# Designing a minibinder for an SDR family oxidoreductase

Target sequence: MINRKHLQGKVVVLISSGQAGSELAVFMAQQGADVALAYERDWRQTAVKTKQQVQALGQRCLLIGTATIDPDITNQIIEYAITIFGKMDAFIDLRVAD

Starting binder, 63 residues: MARRYRLRARIYLRDRRGRMVPVPPVVEARRDPAGFLAFRHLFPDGSEPPDYVPPSHAEEIPA

Predicted starting complex, target first:
Amino acid sequence: MINRKHLQGKVVVLISSGQAGSELAVFMAQQGADVALAYERDWRQTAVKTKQQVQALGQRCLLIGTATIDPDITNQIIEYAITIFGKMDAFIDLRVAD
Amino acid sequence: MARRYRLRARIYLRDRRGRMVPVPPVVEARRDPAGFLAFRHLFPDGSEPPDYVPPSHAEEIPA
Repeated sequence: MINRKHLQGKVVVLISSGQAGSELAVFMAQQGADVALAYERDWRQTAVKTKQQVQALGQRCLLIGTATIDPDITNQIIEYAITIFGKMDAFIDLRVAD
Repeated sequence: MARRYRLRARIYLRDRRGRMVPVPPVVEARRDPAGFLAFRHLFPDGSEPPDYVPPSHAEEIPA
């Protein structure tokens, strides 16, 4: 029997400045995705909780903590996630939508 | 029936050739049964966008 979750086998890289990134990470993991979550260091505790939630759903979660996230750091985050997961299917930057 | 959505994130999706294609900030899409957006139109290179846009980051715009 083949029952496929919407994002099974996919890798999503999320750039977050707060709770919205944690909620999205859990949502995408519920759909079968592995998640790389980049966060600013003030949100470390929330990010660690998020990783625990993603892992409880059976998915991998890579945490990337940084003091600030600028374009150069964003490229490094992407390269690191690709190195660890082997690909990147989606990149979502939540900081720029407002 | 397709609706218009304003995206609350900057989103890039990998196409079938492996290229990261930006999603426009306003899109025309149908919401699929899982709640993700199924885009009404193709990417500029003719590829079909995957349904990676979650409902929590898309605000429907009235017609």

The target is an SDR family NAD(P)-dependent oxidoreductase from an Anaerolineales bacterium, possibly just one domain of it. The site combines the target's strand around Ala90 to Asp93, a helix bearing Leu24 and Phe27, and loop residues such as His6, Leu7 and Asp89. The binder's second strand, including residues 10 to 14, pairs with the target's strand through backbone hydrogen bonds.

None of these binders has been made or assayed, so every structure and effect on binding is a prediction. Each variant is compared with its parent, the best design up to that point.

## R10T and Y12P

What happens when R10T and Y12P enter the binder's second strand?

The variant is a poorer predicted binder and is dropped. Binder Arg10 and Tyr12 make backbone hydrogen bonds with target Asp93 and Phe91. Both bonds vanish in a different pose, where Thr10 has no stable partner and Pro12 meets target Thr83. Proline lacks a backbone NH, so it plausibly disrupts the pairing, though neither substitution is tested alone.

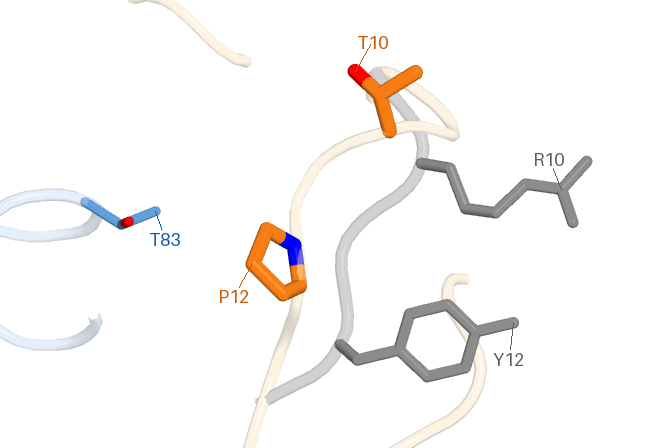
R10T and Y12P near target Thr83, with the parent overlaid on the variant's pose; old side chains are gray, new ones orange and target residues blue. Throughout, dashed lines are the polar contacts of just the one model drawn; some don't hold up in repeat predictions, and the text doesn't count them.

## L13W and M20Y

How do two aromatic substitutions, L13W and M20Y, fare?

They are predicted to improve binding, and the variant becomes the parent. Binder Leu13 contacts target Ala90, while the larger Trp13 also reaches Leu7 and Asp89. Tyr20 gives up methionine's contact with Ala90 but hydrogen-bonds to the backbone of target Met88.

The pose shifts too. Binder Phe36 trades target His6 and Gln31 for Glu23 and Leu24, Ala34 meets target Phe27, and Arg14 loses its salt bridge to target Asp89. The gain could come from the new side chains or this repositioning.

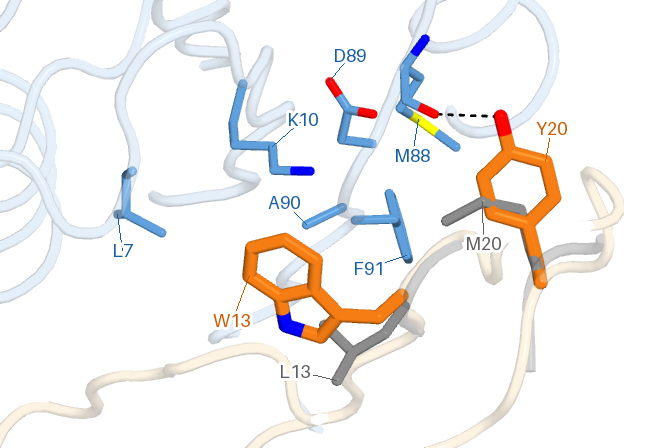
M20Y and L13W with target Leu7, Lys10 and Met88 to Phe91.

## I11W and Y20I

What do I11W and Y20I do to this parent?

The variant ranks far lower, and its placement on the target is uncertain. In the parent, binder Ile11 rests against target Ile92, an aliphatic pairing that tryptophan may be too bulky to preserve. Isoleucine at 20 also lacks the hydroxyl that tyrosine can offer the target's Met88 backbone.

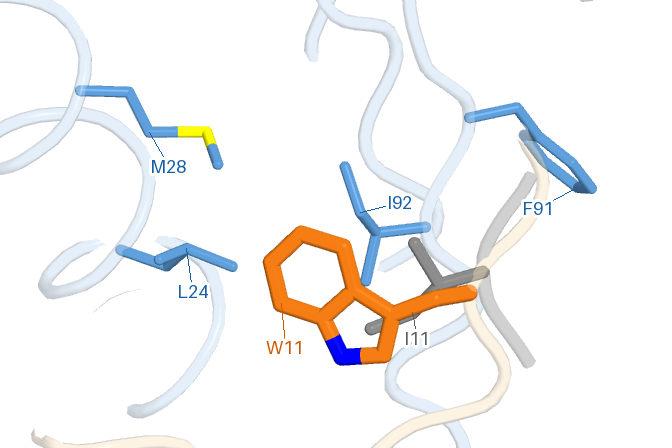
I11W with target Leu24, Met28, Phe91 and Ile92.

## R8L and P54K

How does the binder respond to the loop substitutions R8L and P54K?

They are predicted to impair binding severely, leaving no reliable pose. Binder Arg8 only grazes the target, but Pro54 sits against target Ala20, Leu24 and Leu94. A flexible, charged lysine is probably ill suited to that nonpolar patch.

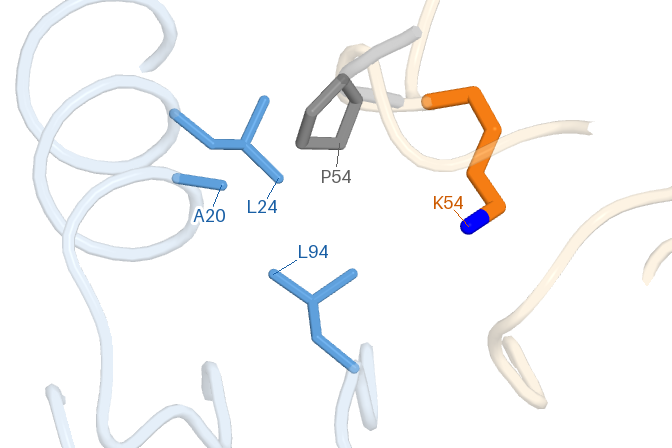
P54K, overlaid on the parent's pose, with target Ala20, Leu24 and Leu94.

## R8Q, A9R, R10K and Y52F

Where does the combination R8Q, A9R, R10K and Y52F rank?

It ranks far below the parent, with no dependable binding geometry. Binder residues 8 and 9 touch the target lightly, while Arg10 forms a salt bridge with target Asp93 that lysine could in principle retain. Binder Tyr52 hydrogen-bonds to target His6 and contacts Leu7, Phe27 and Gln31; phenylalanine keeps the ring but loses the hydroxyl. The cost cannot be assigned to one substitution.

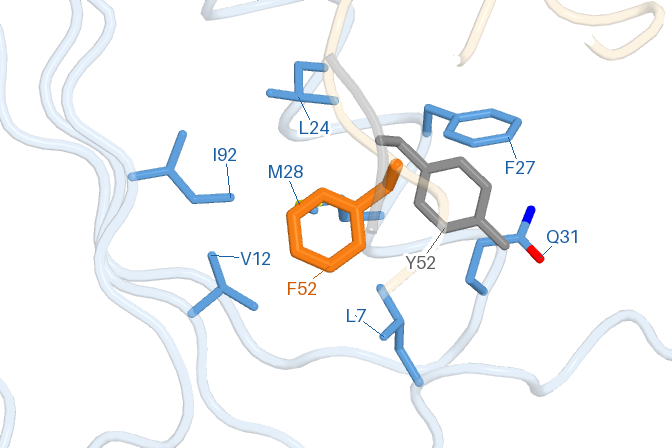
Y52F, overlaid on the parent's pose, with target residues including Leu7, Phe27 and Gln31.

## R10M, Y12N, R14Y and D32S

What follows from R10M, Y12N, R14Y and D32S?

This is a much poorer predicted binder, and its pose is unresolved. Binder residues 10, 12 and 14 all change, and these pair with target Asp93, Phe91 and Asp89. Methionine cannot keep the salt bridge to Asp93, and asparagine generally favors strands less than tyrosine does. Serine also shortens binder Asp32, which contacts target Phe27.

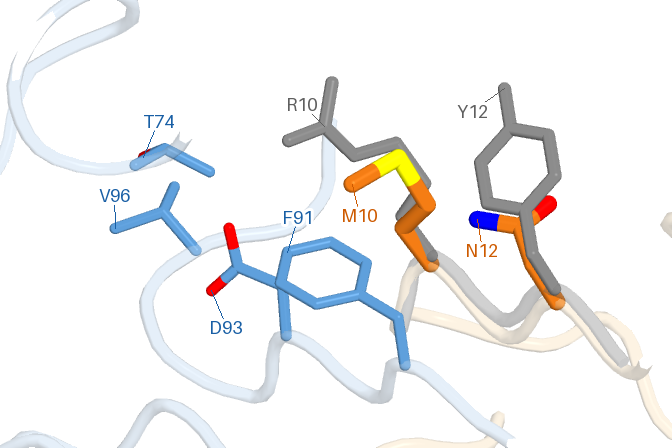
R10M and Y12N with target Thr74, Phe91, Asp93 and Val96.

## R10K, R14L, P50I and P54A

What is the effect of R10K, R14L, P50I and P54A?

Together they are predicted to impair binding greatly, and no trustworthy pose emerges. Lysine keeps the charge at binder position 10, but leucine removes it beside target Asp89. Binder Pro50 lies against target His6 and Pro54 against the patch around Leu24, so replacing both may loosen the loops that make these contacts.

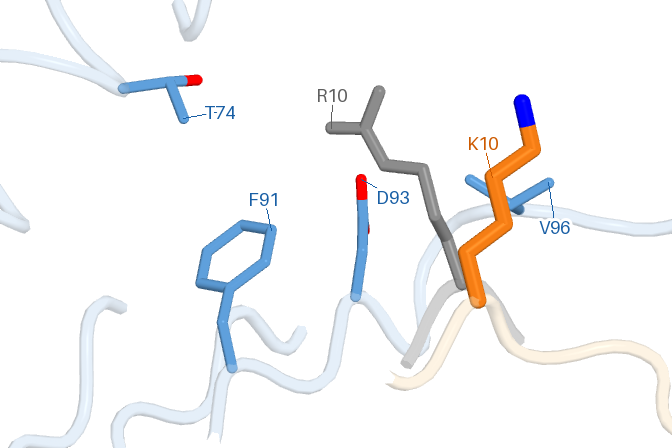
R10K with target Thr74, Phe91, Asp93 and Val96.

## A9I, R10E, W13R and F36I

How does the variant with A9I, R10E, W13R and F36I compare?

It ranks far lower and cannot be placed with confidence. Binder Glu10 would bring a negative charge toward target Asp93, and Arg13 a positive one toward the nonpolar Leu7 and Ala90. F36I removes the ring that lies against the target's helix, while A9I enlarges a peripheral residue. Any of these might contribute.

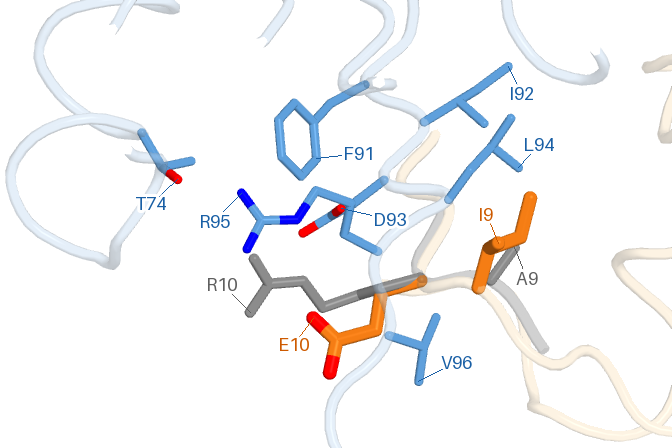
R10E and A9I, overlaid on the parent's pose, with target Thr74 and Phe91 to Val96.

## Y12S and L42R

What comes of pairing Y12S with L42R?

The variant is a better predicted binder, and both substitutions carry forward. Binder Ser12 loses tyrosine's side-chain contact with target Phe91 but keeps the backbone hydrogen bond, so a ring is not required here. Loop position 42 has no lasting target contact as either leucine or arginine. The contacts do not explain the gain.

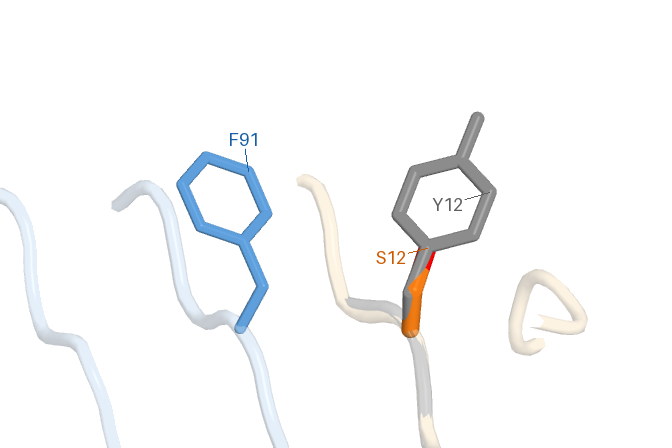
Y12S with target Phe91.

## R14I and Y52H

How do R14I and Y52H affect the design?

They are predicted to impair binding sharply, and the pose becomes uncertain. Isoleucine removes the positive charge of binder Arg14 next to target Asp89. Binder Tyr52 lies against target Leu7 and Phe27, a hydrophobic surface that the smaller, more polar histidine may cover less well.

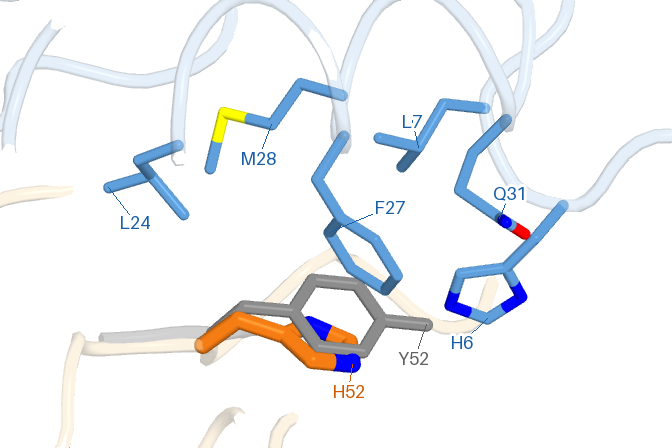
Y52H with target His6, Leu7, Leu24, Phe27, Met28 and Gln31.

## R10Y, W13L, Y20M and D51G

What happens when R10Y and D51G accompany the reversions W13L and Y20M?

The variant ranks higher and becomes the parent. Binder Tyr10 keeps the backbone hydrogen bond to target Asp93 and adds contacts with Phe91 and Val96, nonpolar neighbors that suit a ring. Leu13 contacts only target Ala90, and Met20 trades tyrosine's hydrogen bond for a spread across target Met88, Asp89 and Ala90. Gly51 loses aspartate's faint contact with target Ile92.

Binder Arg14 also regains its salt bridge with target Asp89, and Pro50 moves from target His6 to Leu7. No substitution can take sole credit, but the aromatics at 13 and 20 are dispensable in this setting.

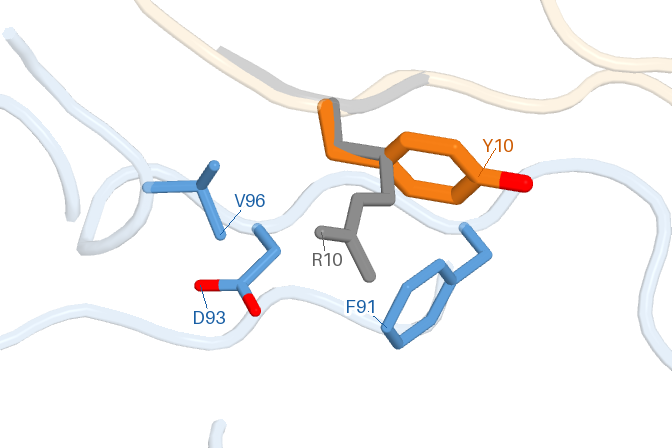
R10Y with target Phe91, Asp93 and Val96.

## Y10Q and M20R

How does the parent respond to Y10Q and M20R?

The result is a far poorer predicted binder. Binder Gln10 still bonds to the backbone of target Asp93 and touches Val96, but loses Phe91, which binder Ser12 now contacts. Arg20 keeps target Met88 while losing Asp89 and Ala90. Reduced nonpolar coverage of the target's strand is a likely reason.

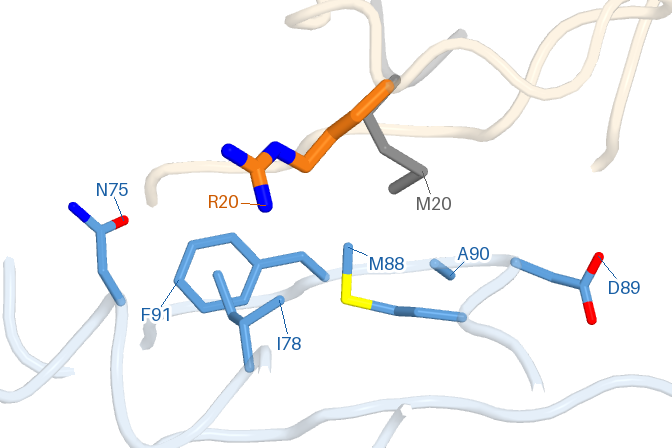
M20R with target Asn75, Ile78 and Met88 to Phe91.

## R8L, R14Y, D32I and F36E

What do R8L, R14Y, D32I and F36E do together?

The variant ranks lower. Binder Glu36 still touches target Leu24 and Phe27, but sets its negative charge near Glu23. Tyr14 keeps the backbone bond to target Asp89 and reaches Met88, yet cannot form the salt bridge, and binder Met20 loses Asp89 as well. Leu8 meets target Ala97, and Ile32 stays against target Phe27. The less favorable charges may outweigh the added contacts.

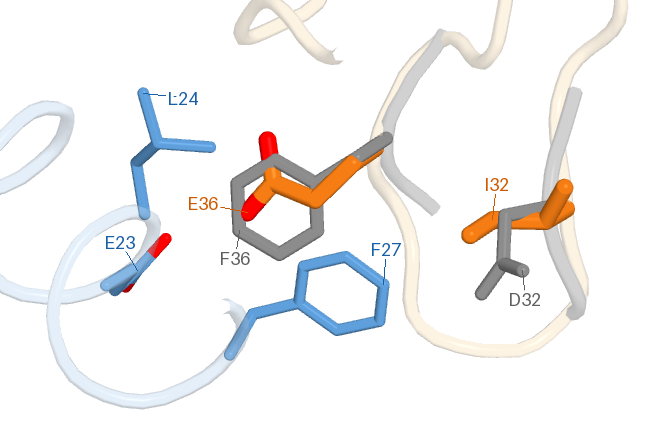
F36E and D32I with target Glu23, Leu24 and Phe27.

## L13V and R40M

What is the outcome of L13V with R40M?

The pair is predicted to impair binding substantially. Binder Leu13 sits against target Ala90, whereas the shorter valine only skims Ala90 and Asp89. Binder Met20 loses target Asp89, and Met40 lacks arginine's slight contact with target His6. Insufficient reach at position 13 is a plausible cause, though it is not isolated.

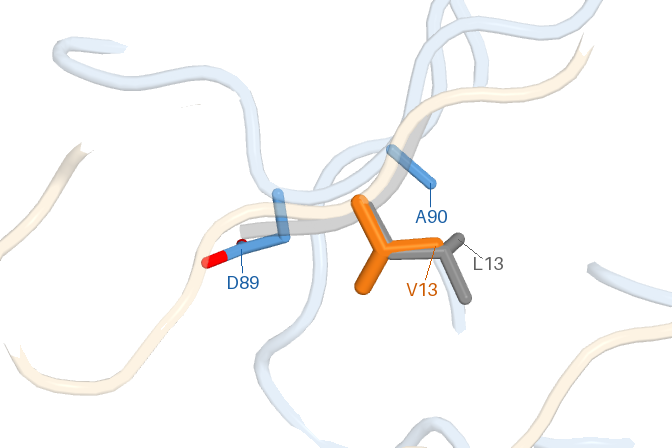
L13V with target Asp89 and Ala90.

## L13H, M20R, A34V and F36R

Where do L13H, M20R, A34V and F36R leave the design?

It ranks far lower, without a credible pose. Binder Leu13 and Met20 cover target Ala90, while Ala34 and Phe36 cover target Phe27. The variant puts polar or charged groups at 13, 20 and 36 and extra bulk at 34, probably disturbing both hydrophobic patches.

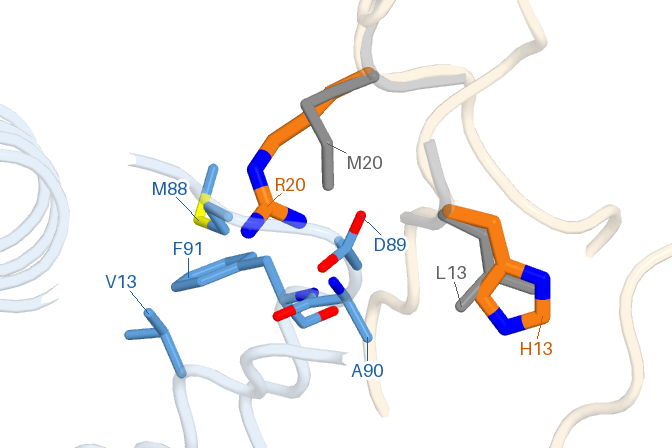
M20R and L13H, overlaid on the parent's pose, with target Val13 and Met88 to Phe91.

## F36L, R40W, Y52T and P54S

How do F36L, R40W, Y52T and P54S fare?

The variant is a much poorer predicted binder whose position on the target is unclear. Binder Phe36, Tyr52 and Pro54 together cover target Leu7, Leu24 and Phe27. All become smaller or more polar, which would be expected to thin this hydrophobic contact. Trp40 adds bulk at the margin near target His6.

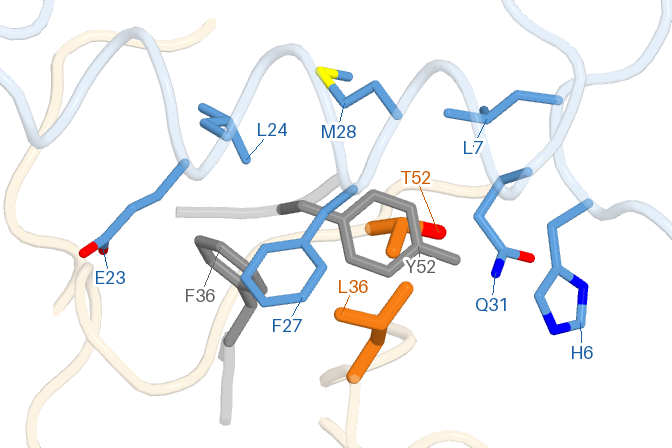
Y52T and F36L with target residues including Leu7, Leu24 and Phe27.

## R8F, Y10F, F36Y and P50D

What results from R8F, Y10F, F36Y and P50D?

They are predicted to impair binding greatly. Binder Tyr36 keeps its helix contacts and adds a hydrogen bond to the backbone of target Glu23. However, Phe10 retains target Phe91 and Asp93 but loses Val96, Asp50 only brushes target Leu7, and Pro54 loses target Ala20. Phe8 remains peripheral. These modest losses do not clearly explain so large a drop.

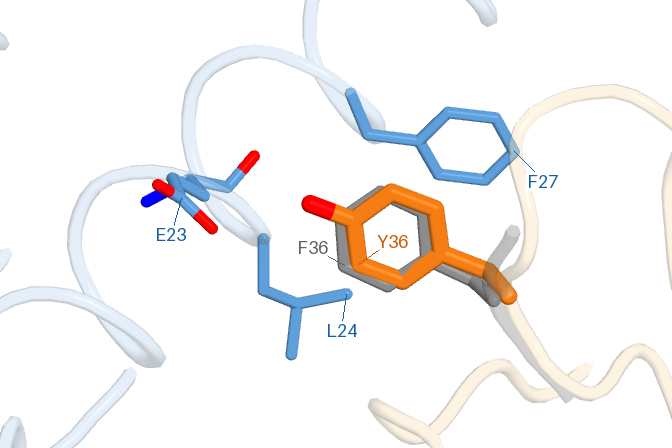
F36Y with target Glu23, Leu24 and Phe27.

## R14K and M20F

What happens with R14K and M20F?

The variant ranks lower, so the parent stays. Binder Lys14 keeps the salt bridge and backbone bond with target Asp89 and adds a hydrogen bond to the Met88 backbone. Phe20 touches the same target residues as methionine. The contacts offer no evident reason for the decline.

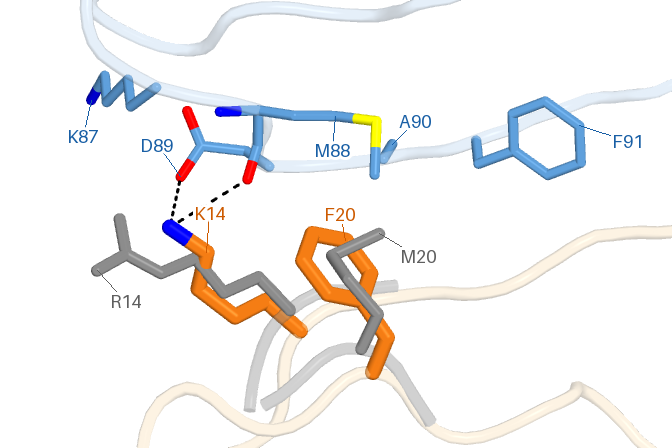
M20F and R14K with target Lys87 to Phe91.

## The resulting design

The best design overall is the one produced by R10Y, W13L, Y20M and D51G. It differs from the start by R10Y, Y12S, L42R and D51G, ranks far higher, and has a confidently predicted interface.

Final sequence: MARRYRLRAYISLRDRRGRMVPVPPVVEARRDPAGFLAFRHRFPDGSEPPGYVPPSHAEEIPA

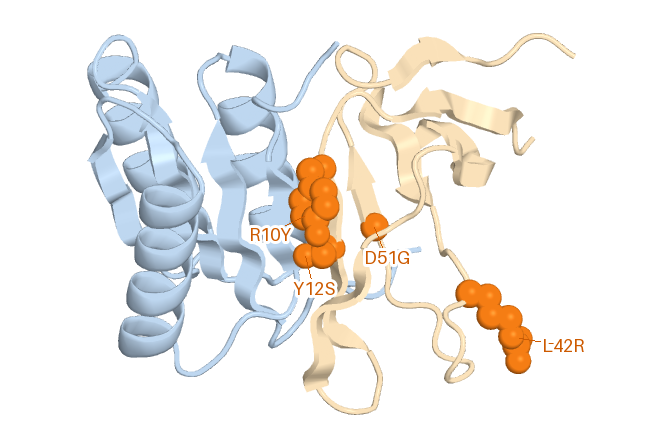
The whole final complex, with the target pale blue, the binder pale orange and side chains that differ from the start as orange spheres.

## What does this target want from a binder?

The predictions favor a strand whose residues 10, 12 and 14 form backbone hydrogen bonds with target Asp93, Phe91 and Asp89. On the binder, they favor tyrosine at 10 against target Phe91 and Val96, isoleucine at 11 against Ile92, and arginine at 14 beside Asp89. Serine suffices at 12. Leucine at 13 and methionine at 20 cover target Ala90, although tryptophan with tyrosine also works in an earlier parent.

They also favor hydrophobic cover for target Leu7, Leu24, Phe27 and Leu94, supplied by binder Phe36, Pro50, Tyr52 and Pro54. Every variant that alters one of these ranks lower.

The predictions argue against proline in the pairing strand, great bulk at 11, a short side chain at 13, and charge at 20, 36 or 54. Because every variant combines substitutions, these preferences are inferences, and an added hydrogen bond does not ensure a better predicted binder.